# Side-chain substitutions in a minibinder against the carrier domain of tyrocidine synthase 3

The target is the carrier domain of tyrocidine synthase 3 from Brevibacillus parabrevis: APRNATEQQLAAIWQEVLGVEPIGITDQFFELGGHSLKATLLIAKVYEYMQIELPLNLIFQYPTIEKVADFITHKR

The starting design is a 93-residue minibinder: SEEEERAIRRLAKQIAKQIKHLQKKIKRYQKVAARRGTKKMARQVDDYAEDFPEAAGIYDRLIKMRPNPALLRSILELLYAIDLELDAIKANN

In silico complex, binder last:
């Protein structure tokens, strides 16, 4: 389950893009039906909803909500 | 710089070409799935078809707003990944 506001926002975006719920913060994006087009949609929505600009290919290195949230925290 | 501008123009042409290629491939694979494919192949290809217009629009907006070589290379990498993902779907179904 999401543990903070960042993870909660990312979970909502994951659910919207993948059409799956509930989503755990360690669930693998590509195991939930993610693919490269959905990765594009995900990054765009993070920018739109959270005002955070992430690399388009981030999800390939950081494929879970937990890892993306950690990236966002340490980037700041 | 002039070098950066040339790189951007080259990459933008490659992106446009790859987008057109993928649009045609997705349509072709939808027909293959309907004629000779499995239900799984049809579902997988339809998923790409459903998302492709929105993703292409995002790529177009990114290219027009703040073009730089690194961004355009990232877009191309994603487009090539999609091409390989579609090939794998056809080959495995």

The site is largely helical. Target Leu37, Thr40, Leu41, Ala44, Leu56 and Phe60 form a mostly nonpolar surface, bordered by target His35, Ser36 and Lys38. The binder covers it with its second and third helices, using Asp47, Asp51 and Glu85 to engage the polar border. All structures and outcomes here are model predictions, and experiments might show otherwise. Each mutant is compared with its parent, the best design so far, and its substitutions are kept only where stated. Residues belong to the binder unless assigned to the target.

(1) Changing aspartate 51 to glutamine, isoleucine 82 to threonine and glutamate 85 to serine is predicted to be tolerated. The salt bridge from position 51 to target Lys38 disappears, as do the hydrogen bonds from position 85 to target Ser36. The binder shifts, and Thr82 hydrogen-bonds to target Ser36 and the backbone of target Leu37, which may compensate.

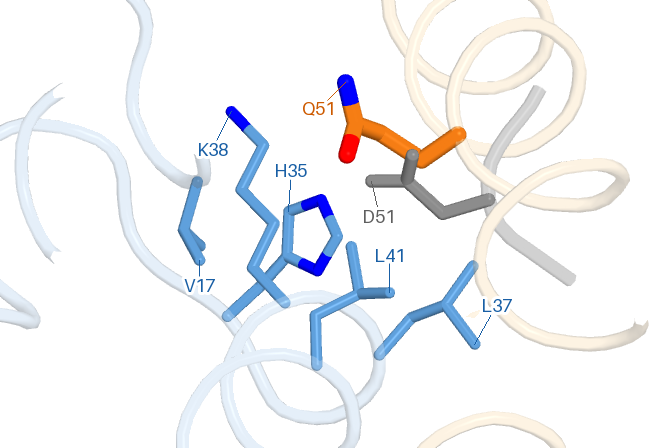
Aspartate 51 to glutamine near target Leu37, Lys38 and Leu41, with the old side chain gray, the new one orange and target residues blue. These views use one predicted model apiece and draw its polar contacts as dashes; only those that persist from model to model count as bonds in the text.

(2) The mutant with alanine 34 to glutamate, serine 74 to phenylalanine and isoleucine 82 to alanine underperforms in silico. Phe74 lies against target Leu54, Pro55 and Leu56, Ala82 largely withdraws from target Ser36 and Leu37, and position 34 makes no lasting contact. The binder shifts, perhaps to accommodate the new ring, and Asp47 loses its hydrogen bond to target His35.

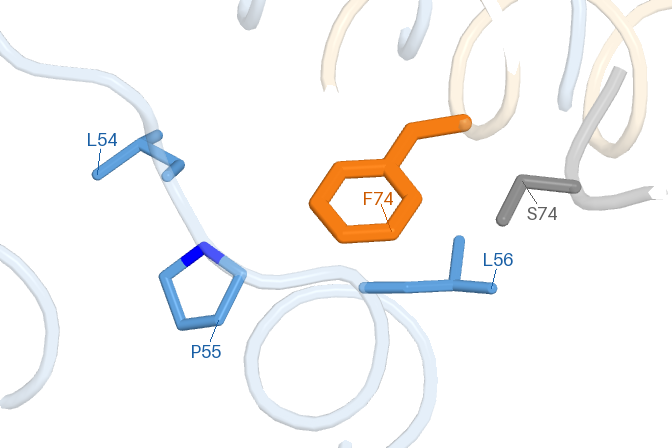
Serine 74 to phenylalanine beside target Leu54, Pro55 and Leu56.

(3) Combining tyrosine 48 to arginine, proline 67 to alanine and isoleucine 82 to alanine is predicted to boost binding, and this mutant becomes the parent. Arg48 rests against target His35 and Leu37 as the tyrosine does, while Ala82 again gives up packing. In the loop, Ala67 gains a contact with target Tyr47, and elsewhere Glu54 forms a salt bridge with target Lys45. Either gain could contribute, but no single substitution can be credited.

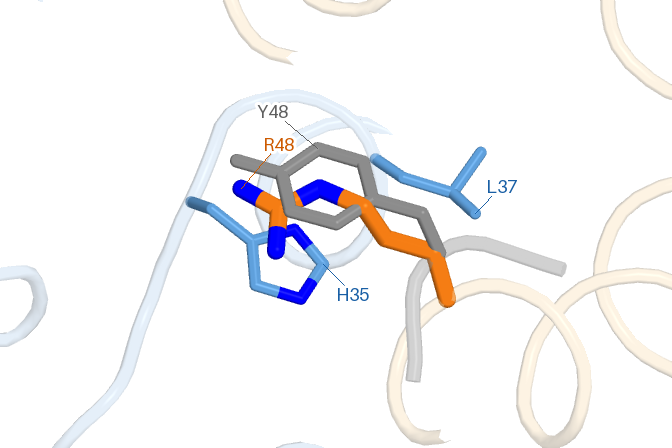
Tyrosine 48 to arginine with target His35 and Leu37.

(4) Together, aspartate 47 to glutamine, glutamate 54 to methionine and arginine 61 to histidine are strongly disfavored by the calculation. They remove salt bridges to target Lys38, Lys45 and Glu48, respectively. Gln47 also trades a hydrogen bond with target His35 for one with the backbone of target Gly33. Met54 still covers target Leu41, so the combined loss of charge pairing is the likelier cause.

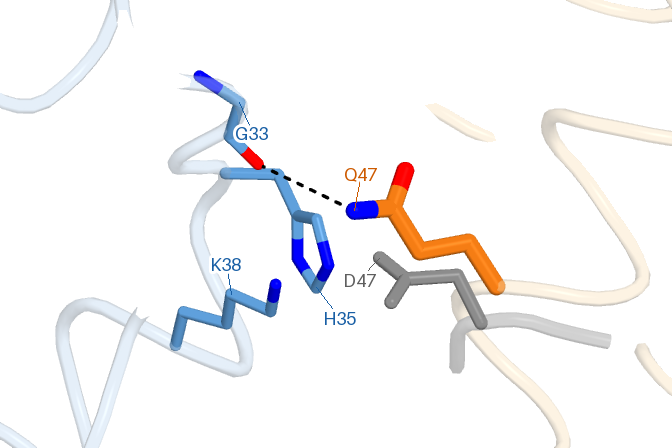
Aspartate 47 to glutamine near target Gly33, His35 and Lys38.

(5) Changing arginine 48 to histidine, phenylalanine 52 to tryptophan and asparagine 68 to histidine is predicted to be severely damaging. His48 and Trp52 keep the same packing partners, but His68 loses the hydrogen bond to target Glu53, and Asp47 disengages from target His35 and Lys38. The larger ring at position 52 may fit poorly against target Leu37, although its effect is not isolated.

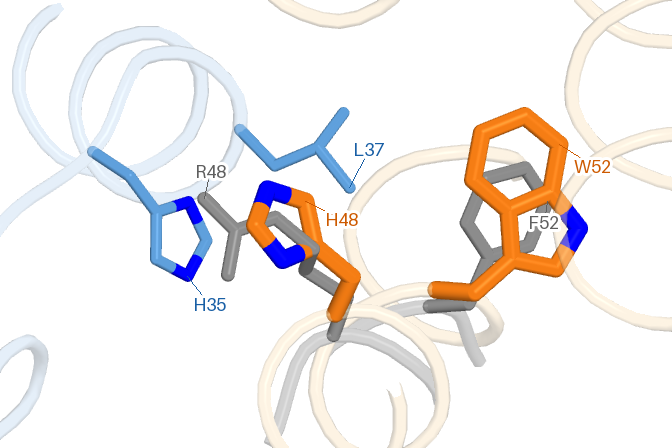
Arginine 48 to histidine and phenylalanine 52 to tryptophan beside target His35 and Leu37.

(6) A mutant carrying arginine 48 to histidine, tyrosine 59 to isoleucine and asparagine 68 to serine underperforms in silico. His48 retains its packing, and Ser68 hydrogen-bonds to target Glu53. Ile59 touches target Thr40 but has no hydroxyl to bond with it, and Asp47 again releases target His35 and Lys38. These polar losses plausibly add up.

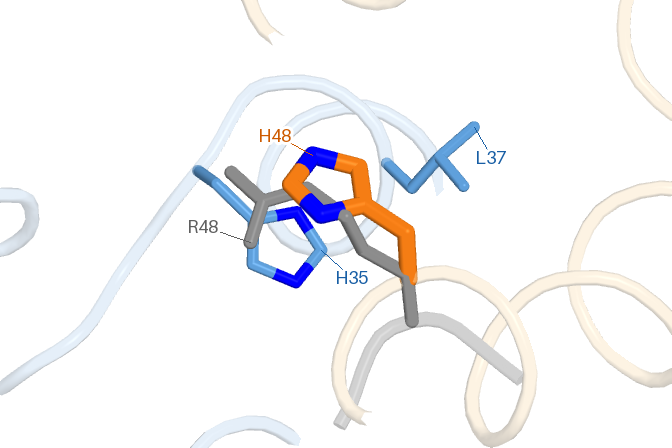
Arginine 48 to histidine with target His35 and Leu37.

(7) With lysine 17 to alanine, arginine 48 to asparagine and tyrosine 59 to valine, predicted binding is essentially unchanged. Position 17 lies outside the interface, Asn48 keeps target Leu37 but loses target His35, and Val59 scarcely reaches target Thr40. Asp47 loses its polar contacts here too, while Asp51 engages target His35. The contacts do not explain why this mutant fares better than the previous one.

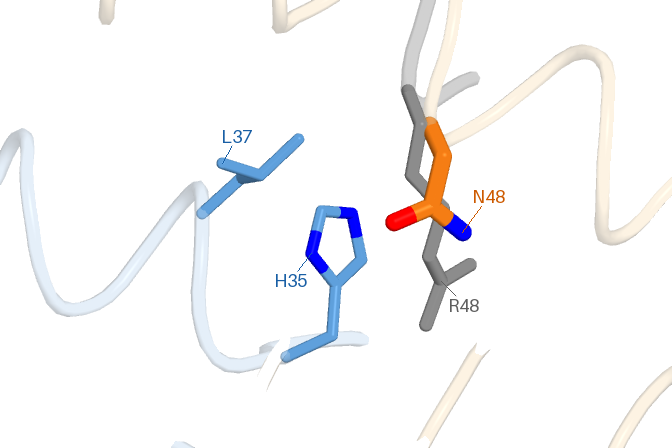
Arginine 48 to asparagine near target His35 and Leu37.

(8) The combination of aspartate 51 to serine, isoleucine 58 to alanine and alanine 81 to methionine is predicted to diminish binding slightly. Ser51 gives up the salt bridge to target Lys38 and most contact with target Leu41, and Ala58 no longer reaches target Lys45. New packing between Met81 and target Phe60 may offset part of this, though Leu78 loses its own contact with that ring.

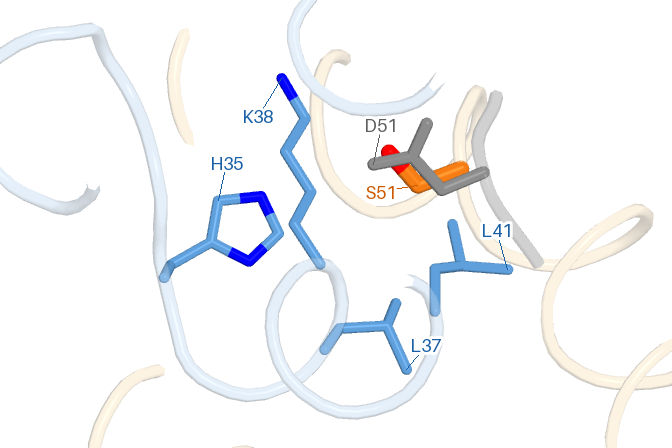
Aspartate 51 to serine among target His35, Leu37, Lys38 and Leu41.

(9) Changing arginine 48 to histidine, leucine 62 to alanine and asparagine 68 to serine is neutral in the calculation. His48 loses target Leu37, and Ala62 loses target Ala44 while still touching target Tyr47. Hydrogen bonds from Ser68 to target Glu53, and new contacts between Met65 and target Tyr47, may make up the difference. Histidine at position 48 is thus not always costly.

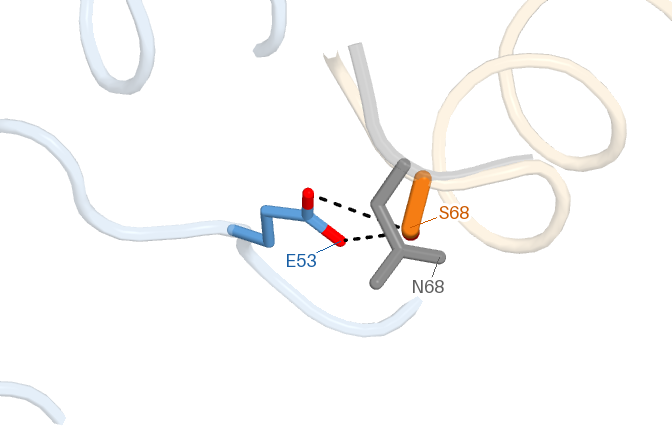
Asparagine 68 to serine beside target Glu53.

(10) The substitutions isoleucine 58 to alanine, asparagine 68 to serine and alanine 81 to methionine are predicted to be tolerated. Ala58 only grazes target Ala44, Ser68 holds target Glu53, and Met81 meets target Phe60. Mutant 8 shares two of these changes, so its small deficit may reflect Ser51 or the absence of Ser68.

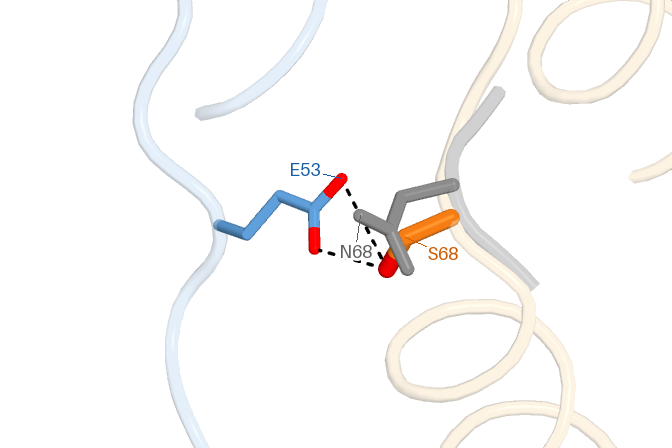
Asparagine 68 to serine, shown with target Glu53.

(11) Together, aspartate 51 to serine, leucine 62 to isoleucine and lysine 90 to arginine are disfavored by the calculation. Ile62 preserves contact with target Ala44 and Tyr47, and position 90 stays clear of the target. Ser51 touches target Leu37 in place of target Lys38 and Leu41. The lost salt bridge may be responsible, along with the separation of Tyr59 from target Thr40.

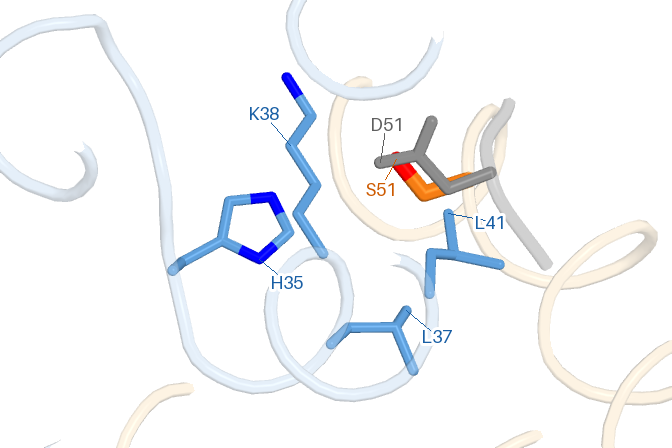
Aspartate 51 to serine near target His35, Leu37, Lys38 and Leu41.

(12) The mutant with tyrosine 59 to valine, asparagine 68 to serine and serine 74 to aspartate matches the parent in silico. Val59 forfeits the hydrogen bond to target Thr40, while Ser68 bonds to target Glu53 and Asp74 adds a bond to the backbone of target Leu56. As in mutant 7, the tyrosine appears dispensable.

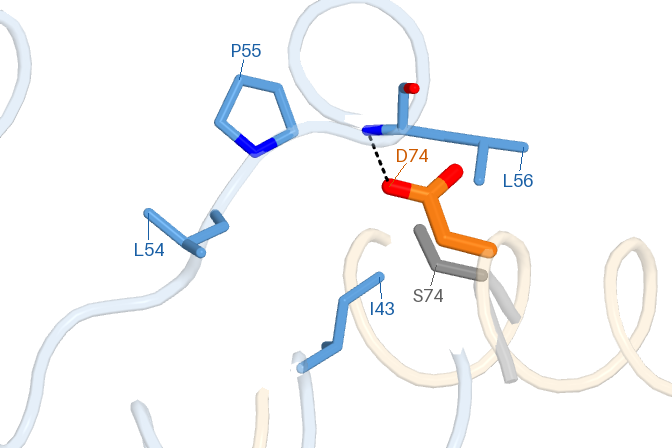
Serine 74 to aspartate with target Ile43, Leu54, Pro55 and Leu56.

(13) Changing arginine 48 to tyrosine, tyrosine 59 to isoleucine and leucine 62 to isoleucine leaves predicted binding about the same. All three positions keep their packing partners, although Ile59 cannot hydrogen-bond to target Thr40. Since Tyr48 returns without evident cost, the arginine may not be the main source of the gain in mutant 3.

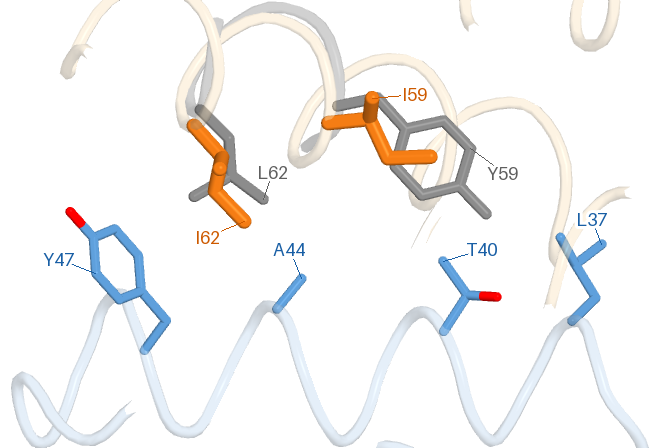
Leucine 62 to isoleucine and tyrosine 59 to isoleucine beside target Leu37, Thr40, Ala44 and Tyr47.

(14) Combining arginine 48 to tryptophan, leucine 71 to tyrosine and alanine 81 to histidine is predicted to diminish binding sharply. Trp48 keeps target His35 and Leu37, and His81 gains contacts with target Ser36 and Phe60. Position 71, however, leaves target Ile43 and Tyr47 for target Pro55, the binder shifts, and the salt bridge from Glu54 to target Lys45 breaks. The added bulk probably disturbs how the helices sit.

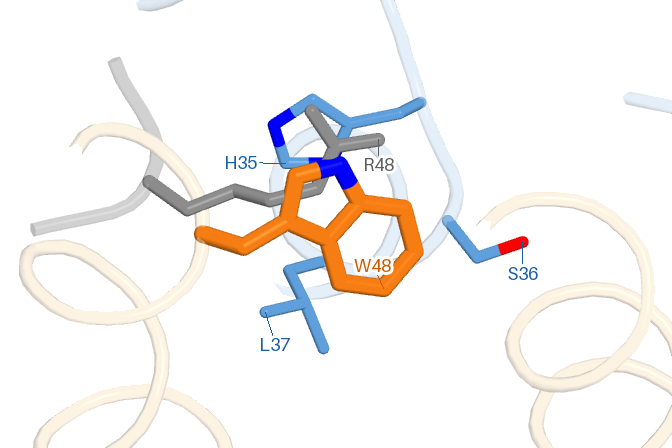
Arginine 48 to tryptophan near target His35, Ser36 and Leu37.

(15) The set of aspartate 51 to serine, glutamate 54 to leucine and isoleucine 58 to alanine is slightly favored by the calculation and is carried forward. Positions 51 and 54 lose their salt bridges, and Ala58 makes little contact, but Ser51 touches target Leu37 and Leu54 covers target Leu41. Comparison with mutant 8 points tentatively to Leu54, which gives target Leu41 a nonpolar partner and removes a negative charge near target Glu16.

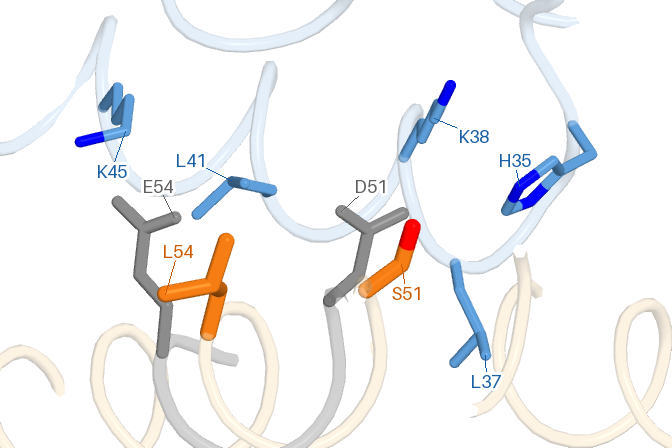
Aspartate 51 to serine and glutamate 54 to leucine with target Leu37, Lys38, Leu41 and Lys45.

(16) With serine 51 to aspartate, leucine 54 to glutamate and methionine 65 to arginine, the mutant underperforms its new parent in silico. The salt bridges to target Lys38 and Lys45 return, but so does the like charge near target Glu16. Arg65 keeps target Tyr47 and loses the methionine's contact with target Glu48. Exposed ion pairs compete with water, and may be worth too little to cover these costs.

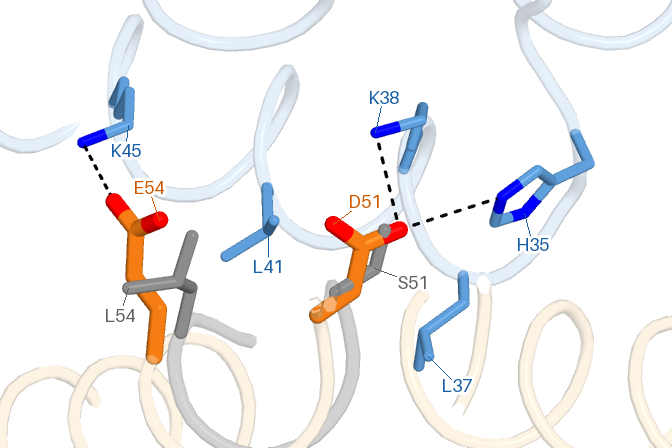
Serine 51 to aspartate and leucine 54 to glutamate among target His35, Leu37, Lys38, Leu41 and Lys45.

(17) Changing leucine 22 to arginine, alanine 58 to phenylalanine and arginine 61 to lysine is predicted to be damaging. Phe58 reaches target Ile43, Ala44, Tyr47 and Leu56, but the binder moves and Leu62 loses target Ala44 and Tyr47, suggesting that the ring displaces it. Lys61 fails to keep the salt bridge to target Glu48. Arg22 makes no lasting target contact, though it could affect the binder's own fold.

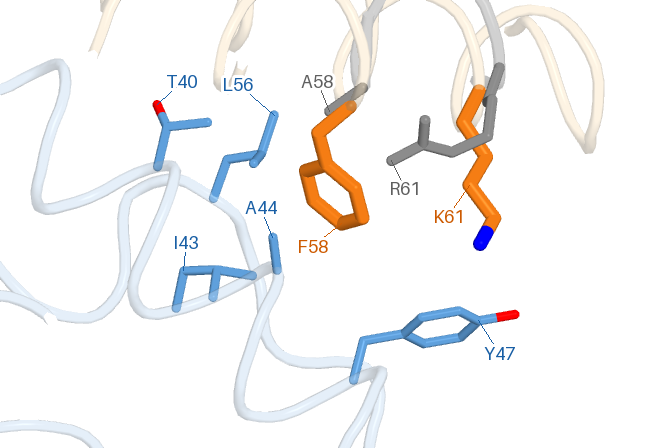
Alanine 58 to phenylalanine and arginine 61 to lysine near target Ile43, Ala44, Tyr47 and Leu56, with the old binder laid onto the new pose.

(18) The substitutions aspartate 47 to serine, leucine 54 to methionine and methionine 65 to glutamine are predicted to be tolerated. Ser47 keeps the hydrogen bond to target His35 without the salt bridge to target Lys38, and Met54 still covers target Leu41. Gln65 draws back from target Tyr47 and Glu48, perhaps balanced by the return of Tyr59 to target Thr40.

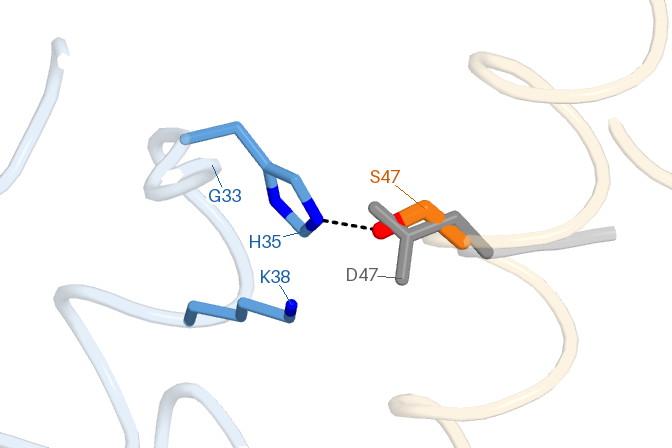
Aspartate 47 to serine beside target Gly33, His35 and Lys38.

(19) Combining lysine 40 to arginine, phenylalanine 52 to leucine and leucine 62 to valine is predicted to be slightly advantageous, and all three are kept. Leu52 packs against target Leu37, which the parent's phenylalanine only brushes. Val62 retains target Ala44 and Tyr47, Ile75 gains target Ile43, and Arg40 lies outside the interface. The smaller aliphatic side chains may allow a closer fit.

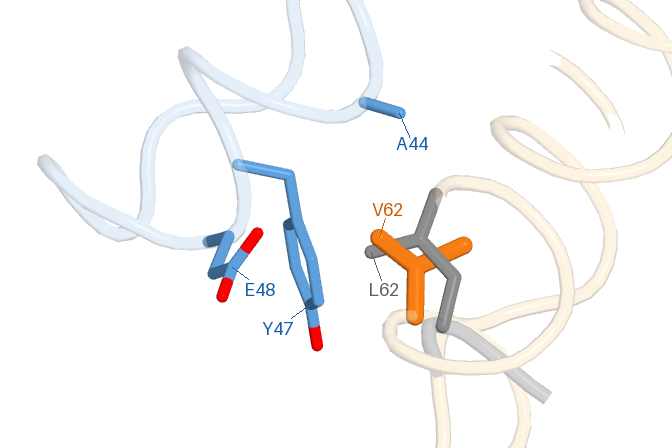
Leucine 62 to valine with target Ala44, Tyr47 and Glu48.

Mutant 19, which inherits the substitutions of mutants 3 and 15, is the best design overall and far outperforms the starting design in silico. Its interface is predicted with confidence, and its sequence is: SEEEERAIRRLAKQIAKQIKHLQKKIKRYQKVAARRGTKRMARQVDDRAESLPLAAGAYDRVIKMRANPALLRSILELLYAADLELDAIKANN

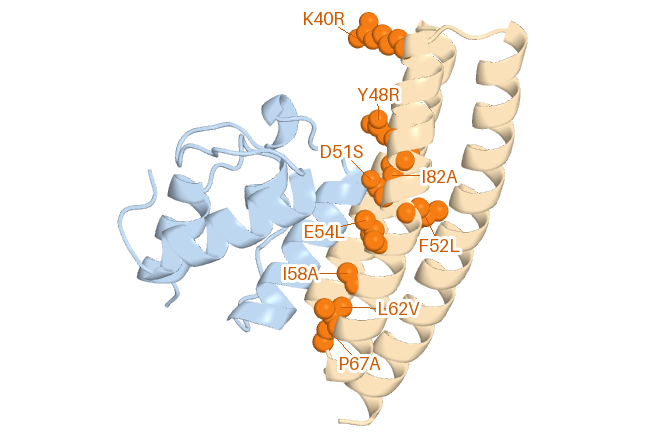
The final complex, with the target pale blue, the binder pale orange and side chains that differ from the start as orange spheres.

Against this target, the predictions favor a nonpolar center built from small and medium side chains. On the second helix, Leu52 and Leu54 meet target Leu37 and Leu41, Ala55 meets target Thr40, and Val62 and Met65 join the loop's Ala67 around target Tyr47. On the third, Leu71, Ile75 and Leu78 gather at target Ile43, with Leu78 extending to target Leu56 and Phe60. Alanine suffices at positions 58 and 82, and positions 48 and 59 accept several side chains.

At the edges, the favored design keeps polar partners: aspartate at position 47 for target His35 and Lys38, arginine at 61 for target Glu48, asparagine at 68 for target Glu53, and glutamate at 85 for target Ser36. Serine can preserve the hydrogen bonding at 47 or 68, whereas at 51 it appears in a favored mutant only alongside Leu54.

The predictions disfavor mutants that remove the salt bridges at positions 47, 54 and 61 together, or that introduce tryptophan at 52 or aromatic rings at 58, 71 or 74. Each of these comes with other substitutions, so individual effects remain inferences, but the pattern suggests that a close aliphatic fit serves this surface better than added bulk.